Sequence edits in a minibinder against a Phycisphaerae anti-sigma factor antagonist

The target is the anti-sigma factor antagonist of Phycisphaerae bacterium, or possibly one domain of it.

Target sequence: MTKMLQVDEVGGVIEVGFLEKNILDESNIQQVGEELNAAVEGKPTPQLILDFGNVEHLSSAALGILITMNNRVKDVGGKMCLANIRPQIFEIFKITKLDRIFTVHETAKAAREDLN

Starting binder sequence: NDFFKMILSLLKDEEARKLFKQLFSILFELAQAFLEKKISAEKAEKRLNSFSKDLEDFGESFDEETKEFFDYLKDAYEDIKELIKRKKKKEKQ

Computed backbone of the complex, before any changes:
């Protein structure tokens, strides 16, 4: 089983990196979802940063997983931030209004400051 | 940021939730293909026109509780439509 996410916890903040540059197809999406769910398992109010620095392309299927996690985290009083989204991908976020859904920061540092 | 969470938590009809996700996915993939220059402005406009029918069907199929979901999709649709029109005008010049 190929691991899709790098998960680290520092100071109560869960930082998630993506190990693959393309989070593209249905075969990867289930594992990404499973690993993401595992990262917040047992956390009553998760503080989560998703670091997109290695992500060059994002599928619509992956967005479903991200939206679901965003809602889950907010439902329990936690917070989820996206960080380091490349300009080409962020342009797609803006035109499709995903910046109304997700909290987005230019850097992981800024995201950590928002969570604290 | 609470806008989409609020809308999804308020949309109790599972079929409406499924259709919203499908329509949003179509819009996202269209916008991505166009902005990555993988399709022309003419091809993007054709696909968007086909999408407008699906969007109208969504709005007609569900009641007042789906209005904010429809408004979200419509906002994104209108902005993508305008972007394509501007790029199409530049391509003809």
């Amino acid at each position: 089983m190929t691991k899709m996410l790098q998960v680290d916890e520092v100071g109560g903040v869960i930082e998630v990196g993506f190990l693959e540059k393309n989070i593209l197809d249905e075969s990867n999406i289930q594992q990404v979802g499973e690993e993401l769910n595992a990262a917040v398992e047992g956390k009553p109010t998760p503080q989560l940063i998703l670091d997109f620095g290695n992500v060059e392309h994002l599928s619509s299927a992956a967005l479903g997983i991200l939206i679901t996690m965003n809602n889950r985290v907010k439902d329990v009083g936690g917070k989820m931030c996206l960080a380091n989204i490349r300009p080409q991908i962020f342009e797609i976020f803006k035109i499709t209004k995903l910046d109304r859904i997700f909290t987005v920061h230019e850097t992981a540092k800024a995201a950590r400051e928002d969570l604290n | 940021n609470d806008f989409f969470k609020m809308i999804l938590s308020l949309l109790k009809d599972e079929e409406a939730r499924k259709l919203f996700k499908q329509l949003f996915s179509i819009l996202f993939e269209l916008a991505q293909a166009f902005l990555e220059k993988k399709i022309s402005a003419e091809k993007a406009e054709k696909r968007l026109n086909s999408f407008s029918k699906d969007l109208e069907d969504f709005g007609e199929s569900f009641d007042e509780e789906t209005k904010e979901f429809f408004d979200y999709l419509k906002d994104a649709y209108e902005d993508i439509k305008e972007l394509i029109k501007r790029k199409k005008k530049k391509e003809k010049q």

All structures, and the effect of each edit on binding, are computational predictions rather than measurements.

1. The Asp79Glu mutant is predicted to bind far more weakly than the parent sequence. Asp79, in binder helix 4, packs against target Ile95 and Lys97 and forms a salt bridge with the lysine. Glutamate yields no reliable complex. Since the charge is unchanged, its extra length may be responsible.

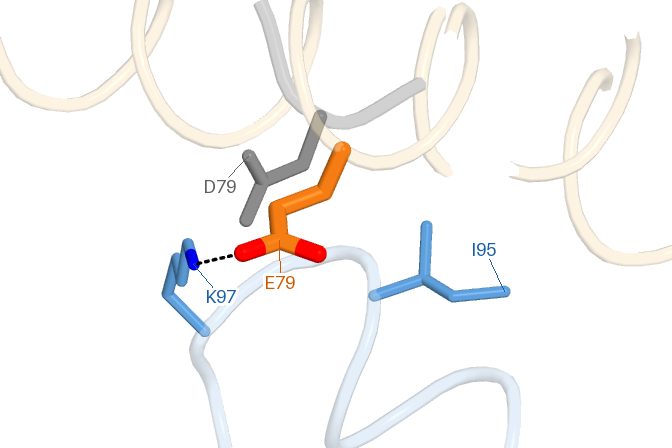
Asp79Glu beside target Ile95 and Lys97, with the old side chain gray, the new one orange and target residues blue. Here and below, any dashes link polar atoms that lie close in one sampled model; the text counts only contacts that most of the models share.

2. For Leu35Phe, predicted affinity is down. Leu35, in binder helix 2, rests on target Glu91 and Ile92. The ring additionally reaches target Ile95, but binder Phe4 leaves target Ile67 and binder Lys5 loses its salt bridge to target Asp75. The added bulk may disturb how the binder sits.

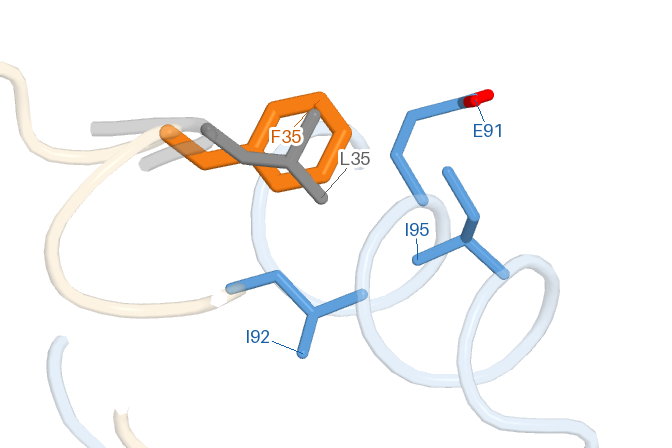
Leu35Phe with target Glu91, Ile92 and Ile95.

3. Following Glu36Trp, modelled affinity decreases. The helix 2 glutamate only grazes target His57 and Ile92, whereas tryptophan packs against both and Gln88. Binder Phe4 again leaves target Ile67, so the local gain may carry a cost elsewhere.

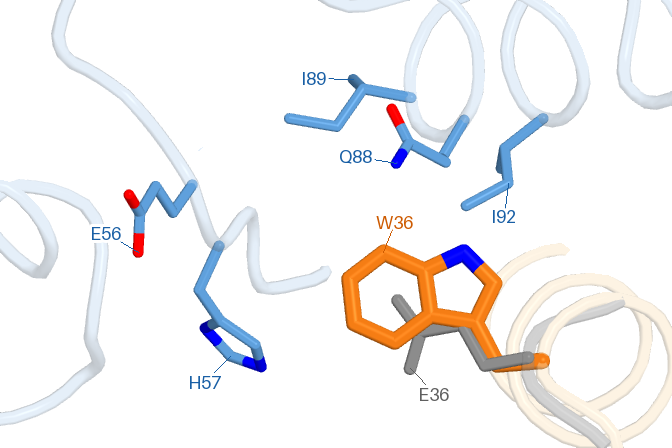
Glu36Trp with target His57, Gln88 and Ile92.

4. The Arg17Trp mutant is predicted to bind more strongly than the parent sequence. Arg17, in helix 2, has no persistent target contact, while tryptophan lies against target Gly64 and Ile67. Glycine's lack of a side chain plausibly leaves room for the flat ring to cover nonpolar surface. Binder Phe4 also moves from target Ile67 and Ile101 to Lys74. The edit is carried forward.

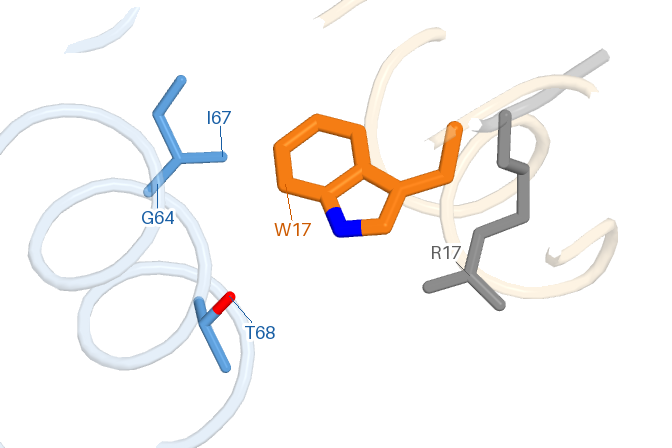
Arg17Trp with target Gly64, Ile67 and Thr68.

5. For Glu29Tyr/Asp79Arg, predicted affinity is sharply down. In helix 2, tyrosine gives up Glu29's hydrogen bond to target Ser60 and finds no lasting partner. Arg79 still touches target Ile95 but places a positive charge near target Lys97, replacing a salt bridge with likely repulsion. Either edit could account for the decline.

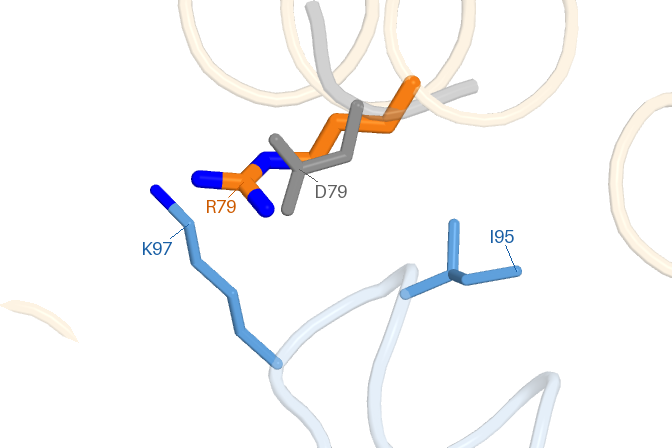
Asp79Arg with target Ile95 and Lys97.

6. Following Phe28Tyr, modelled affinity increases. The helix 2 ring remains packed against target Ser60, Leu63, Ile92 and Leu98, and the new hydroxyl hydrogen-bonds to the backbone of target Leu58. Adding a satisfied polar group while preserving the hydrophobic fit probably explains the gain. This mutant becomes the parent sequence.

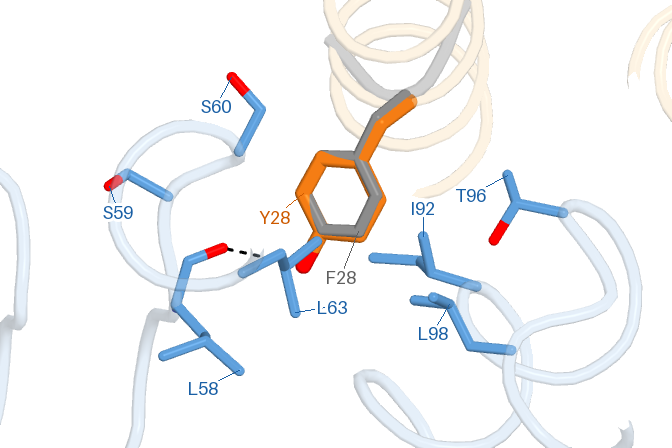
Phe28Tyr with target Leu58, Ser60, Leu63, Ile92 and Leu98.

7. Leu35Phe, now in the updated background, is predicted to bind more weakly than the parent sequence. Both side chains pack on target Glu91 and Ile92, so the contacts do not explain the difference.

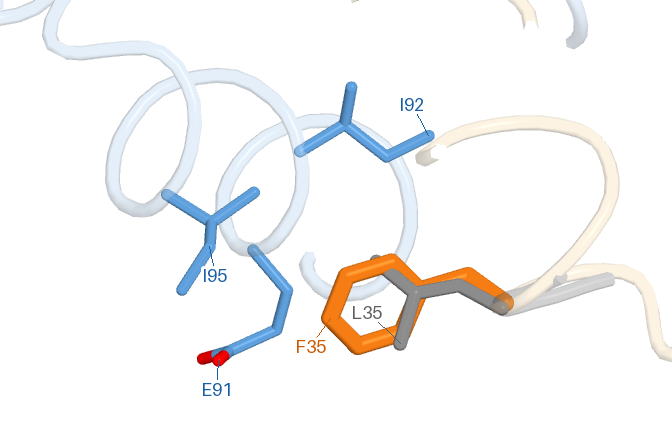
Leu35Phe with target Glu91, Ile92 and Ile95.

8. For Phe24Val, predicted affinity is down. Phe24, in helix 2, covers target Leu63, Thr96 and Leu98, whereas valine only brushes Leu63, Ile67 and Leu98. Binder Trp17 also loses target Gly64. Valine appears too short to fill this largely hydrophobic patch.

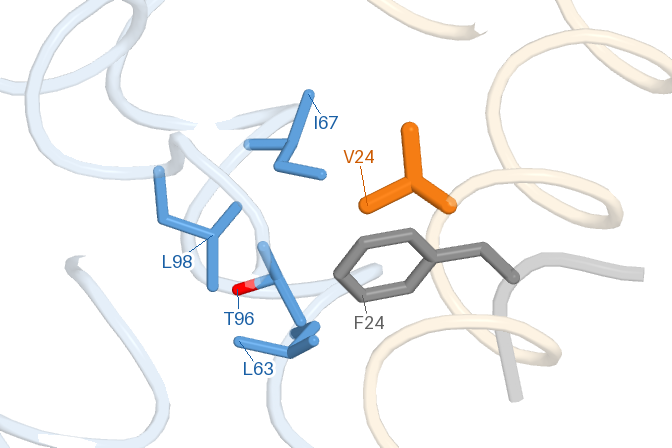
Phe24Val with target Leu63, Ile67, Thr96 and Leu98.

9. Following Trp17Leu/Leu35His, modelled affinity decreases greatly. Leu17 does not maintain the ring's contacts with target Gly64 and Ile67, and the more polar His35 keeps target Ile92 but loses Glu91. Losing the tryptophan probably contributes, although the two effects cannot be separated.

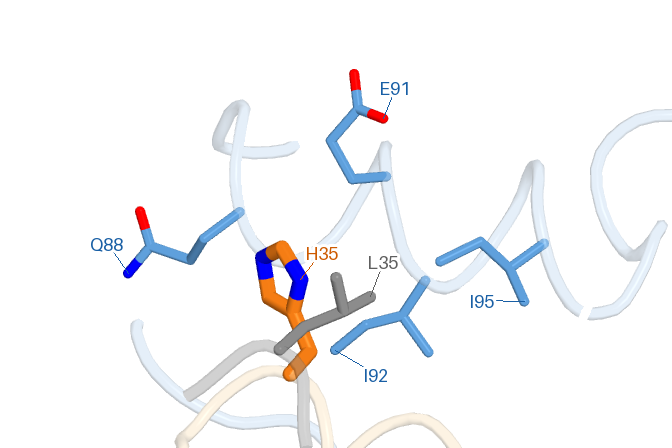
Leu35His with target Gln88, Glu91, Ile92 and Ile95.

10. The Leu11Thr/Gln32Leu mutant is predicted to bind more weakly than the parent sequence. In helix 1, threonine retains little of Leu11's packing on target Asn71. In helix 2, Gln32 hydrogen-bonds to target His57 and the Leu58 backbone. Leucine can form neither bond and keeps only the contact with target Ile92. Both losses may matter.

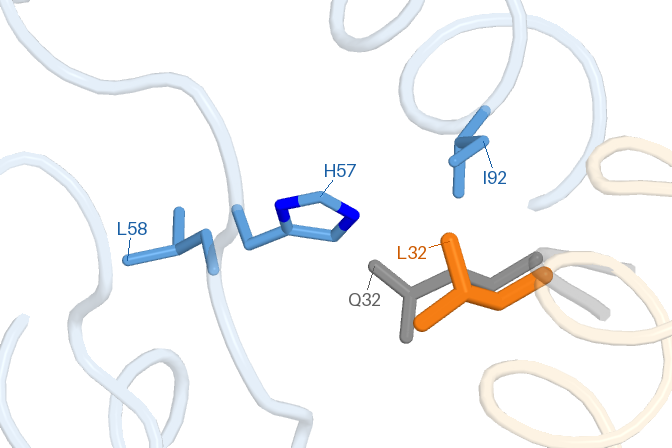
Gln32Leu with target His57, Leu58 and Ile92.

11. For Asp79Ser, predicted affinity is essentially flat. Serine gives up aspartate's packing and its salt bridge to target Lys97, but hydrogen-bonds to the backbone of target Ile95, which may compensate. Given the glutamate and arginine mutants, short length seems more important here than negative charge. The parent sequence is retained.

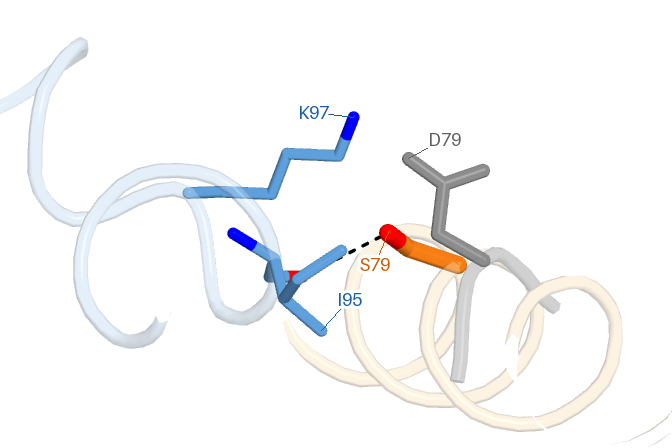
Asp79Ser with target Ile95 and Lys97.

12. Following Phe4Ala/Ala76Gly, modelled affinity decreases greatly. Phe4, in helix 1, packs on target Asn71, Lys74 and Asp75, while alanine scarcely reaches Lys74. In helix 4, glycine removes the methyl group resting on target Thr96 and may also loosen the helix. Both edits remove packing, and their shares are unresolved.

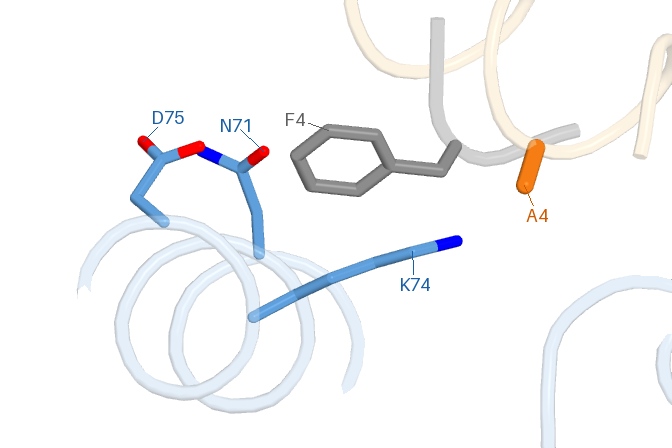
Phe4Ala with target Asn71, Lys74 and Asp75.

13. The Tyr28Ile mutant is predicted to bind far more weakly than the parent sequence, and no dependable binding mode emerges. Isoleucine lacks both the hydroxyl that bonds to target Leu58 and the ring that spans target Leu63, Ile92 and Leu98. Because phenylalanine supported a complex, the ring is probably the greater loss.

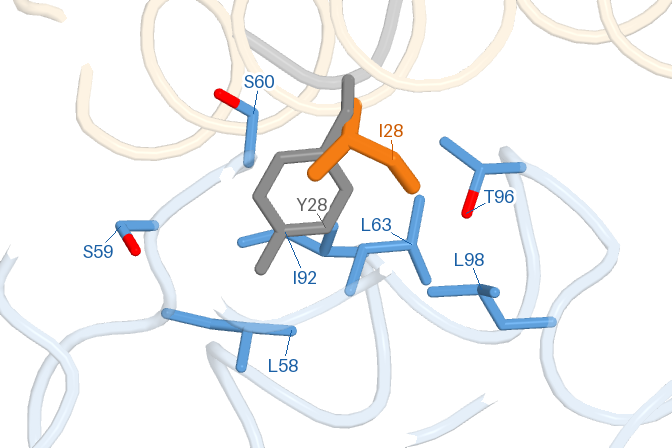
Tyr28Ile with target Leu58, Leu63, Ile92 and Leu98.

14. For Tyr28Val/Leu35Arg, predicted affinity is sharply down. The complex is too uncertain for contacts to be assigned. Valine is smaller still than isoleucine, and arginine brings charge to a position that packed on target Ile92. The preceding mutant suggests that removing the ring could suffice.

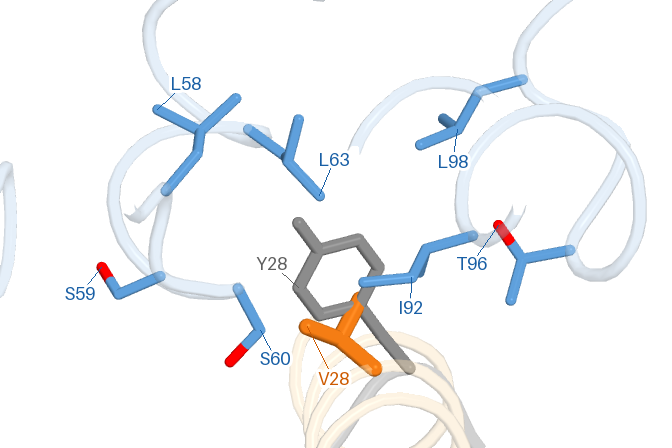
Tyr28Val, laid onto the parent sequence's pose, with target Leu58, Leu63, Ile92 and Leu98.

15. Following Tyr28Ser/Gln32Met, modelled affinity decreases greatly. Ser28 retains only a marginal contact with target Ile92, and Met32 exchanges glutamine's hydrogen bonds for packing on target Gln88. The binder shifts, perhaps because neither position still anchors it to the backbone of target Leu58.

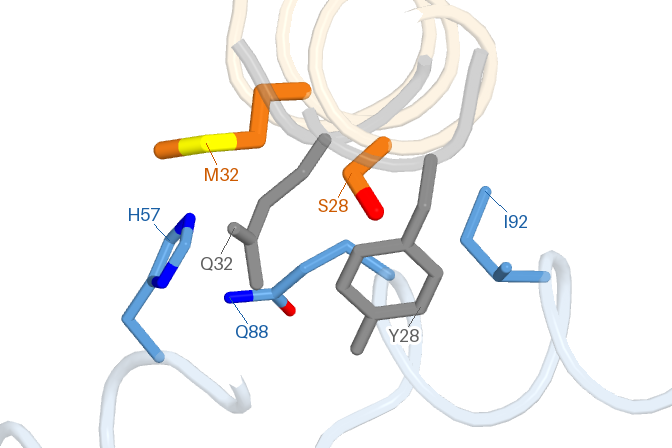
Tyr28Ser/Gln32Met, with the old binder laid onto the new pose, beside target His57, Gln88 and Ile92.

16. The Ala31Ser mutant is predicted to bind more weakly than the parent sequence. Either residue at this helix 2 position makes only glancing contact with target Ile95 and Thr96, leaving the result locally unexplained. Elsewhere, binder Ile7 and Asp79 lose packing on target Ile67 and Lys97, respectively.

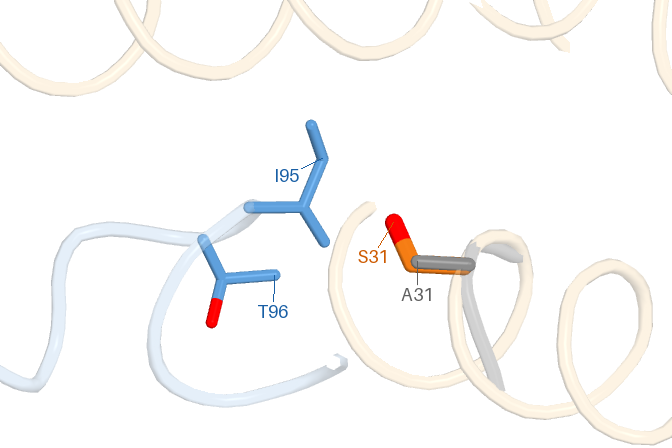
Ala31Ser with target Ile95 and Thr96.

17. For Tyr72Asp, predicted affinity is sharply down. Tyr72, in helix 4, hydrogen-bonds to the backbone of target Thr96, Lys97 and Leu98 and packs on target Lys97 and Ile101. Aspartate replaces all of this with a salt bridge to target Arg100, apparently a poor substitute for a ring that both packs and bonds.

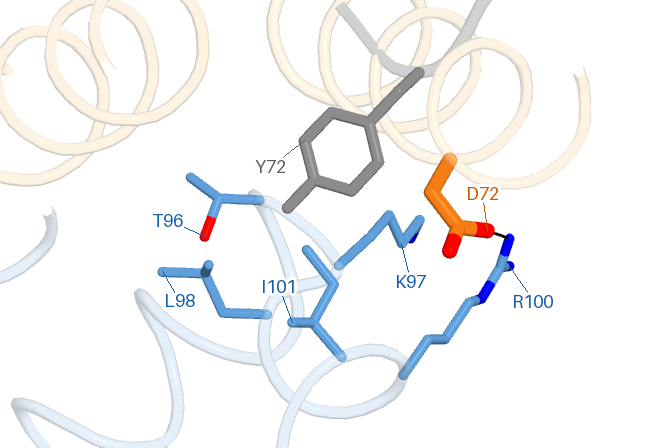
Tyr72Asp with target Thr96, Lys97, Leu98, Arg100 and Ile101.

18. Following Glu29Ser, modelled affinity decreases. Serine preserves the hydrogen bond to target Ser60 but not glutamate's packing against it. This suggests that the longer side chain contributes through its reach as well as its polar tip.

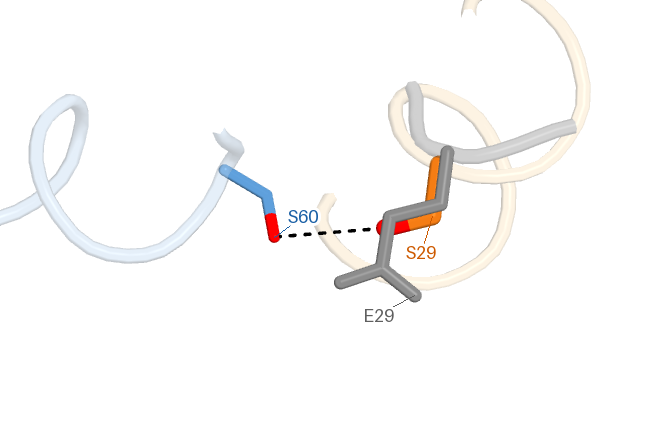
Glu29Ser with target Ser60.

19. The Phe3Met/Asp79Ser mutant is predicted to bind more strongly than the parent sequence. In helix 1, Phe3 packs on target Arg100, while the flexible methionine reaches both Arg100 and Ile101. Ser79 again trades the salt bridge for a hydrogen bond to the backbone of target Ile95. Asp79Ser alone was neutral in this background, which points to Met3, either independently or together with Ser79. Both edits are kept.

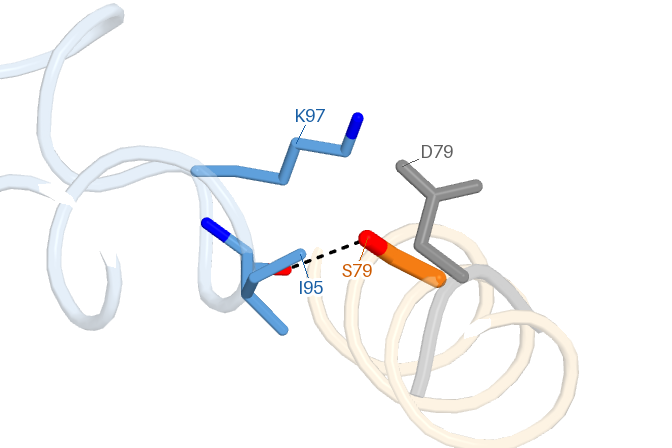
Asp79Ser with target Ile95 and Lys97.

The best design overall carries Phe3Met/Arg17Trp/Phe28Tyr/Asp79Ser. Its interface is modelled with confidence, and it is predicted to bind far more strongly than the starting binder.

Final binder sequence: NDMFKMILSLLKDEEAWKLFKQLFSILYELAQAFLEKKISAEKAEKRLNSFSKDLEDFGESFDEETKEFFDYLKDAYESIKELIKRKKKKEKQ

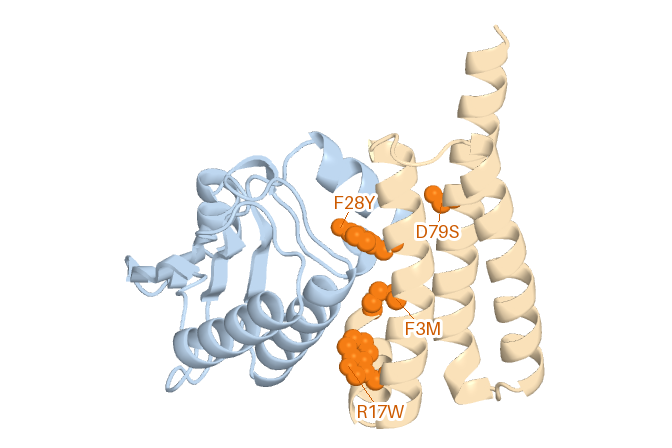
The final complex, with the target pale blue, the binder pale orange and side chains that differ from the start as orange spheres.

Against this target, the predictions favor aromatic side chains over the hydrophobic surface formed by Leu63, Ile67, Ile92, Leu98 and Ile101. Binder Tyr28 and Tyr72 combine ring packing with hydrogen bonds to the target backbone, while binder Phe24 and Trp17 extend the coverage. Around them, the favored binder residues are Glu29 at target Ser60, Leu35 at target Ile92 and a short polar residue at position 79. Binder Met3, Phe4, Leu11, Gln32 and Ala76 also make useful-looking contacts, although each was changed only alongside another edit.

The predictions disfavor shrinking the rings at binder positions 24, 28 and 72, lengthening the side chain at 79, placing serine at 29 or 31, and adding aromatic bulk at 35 or 36.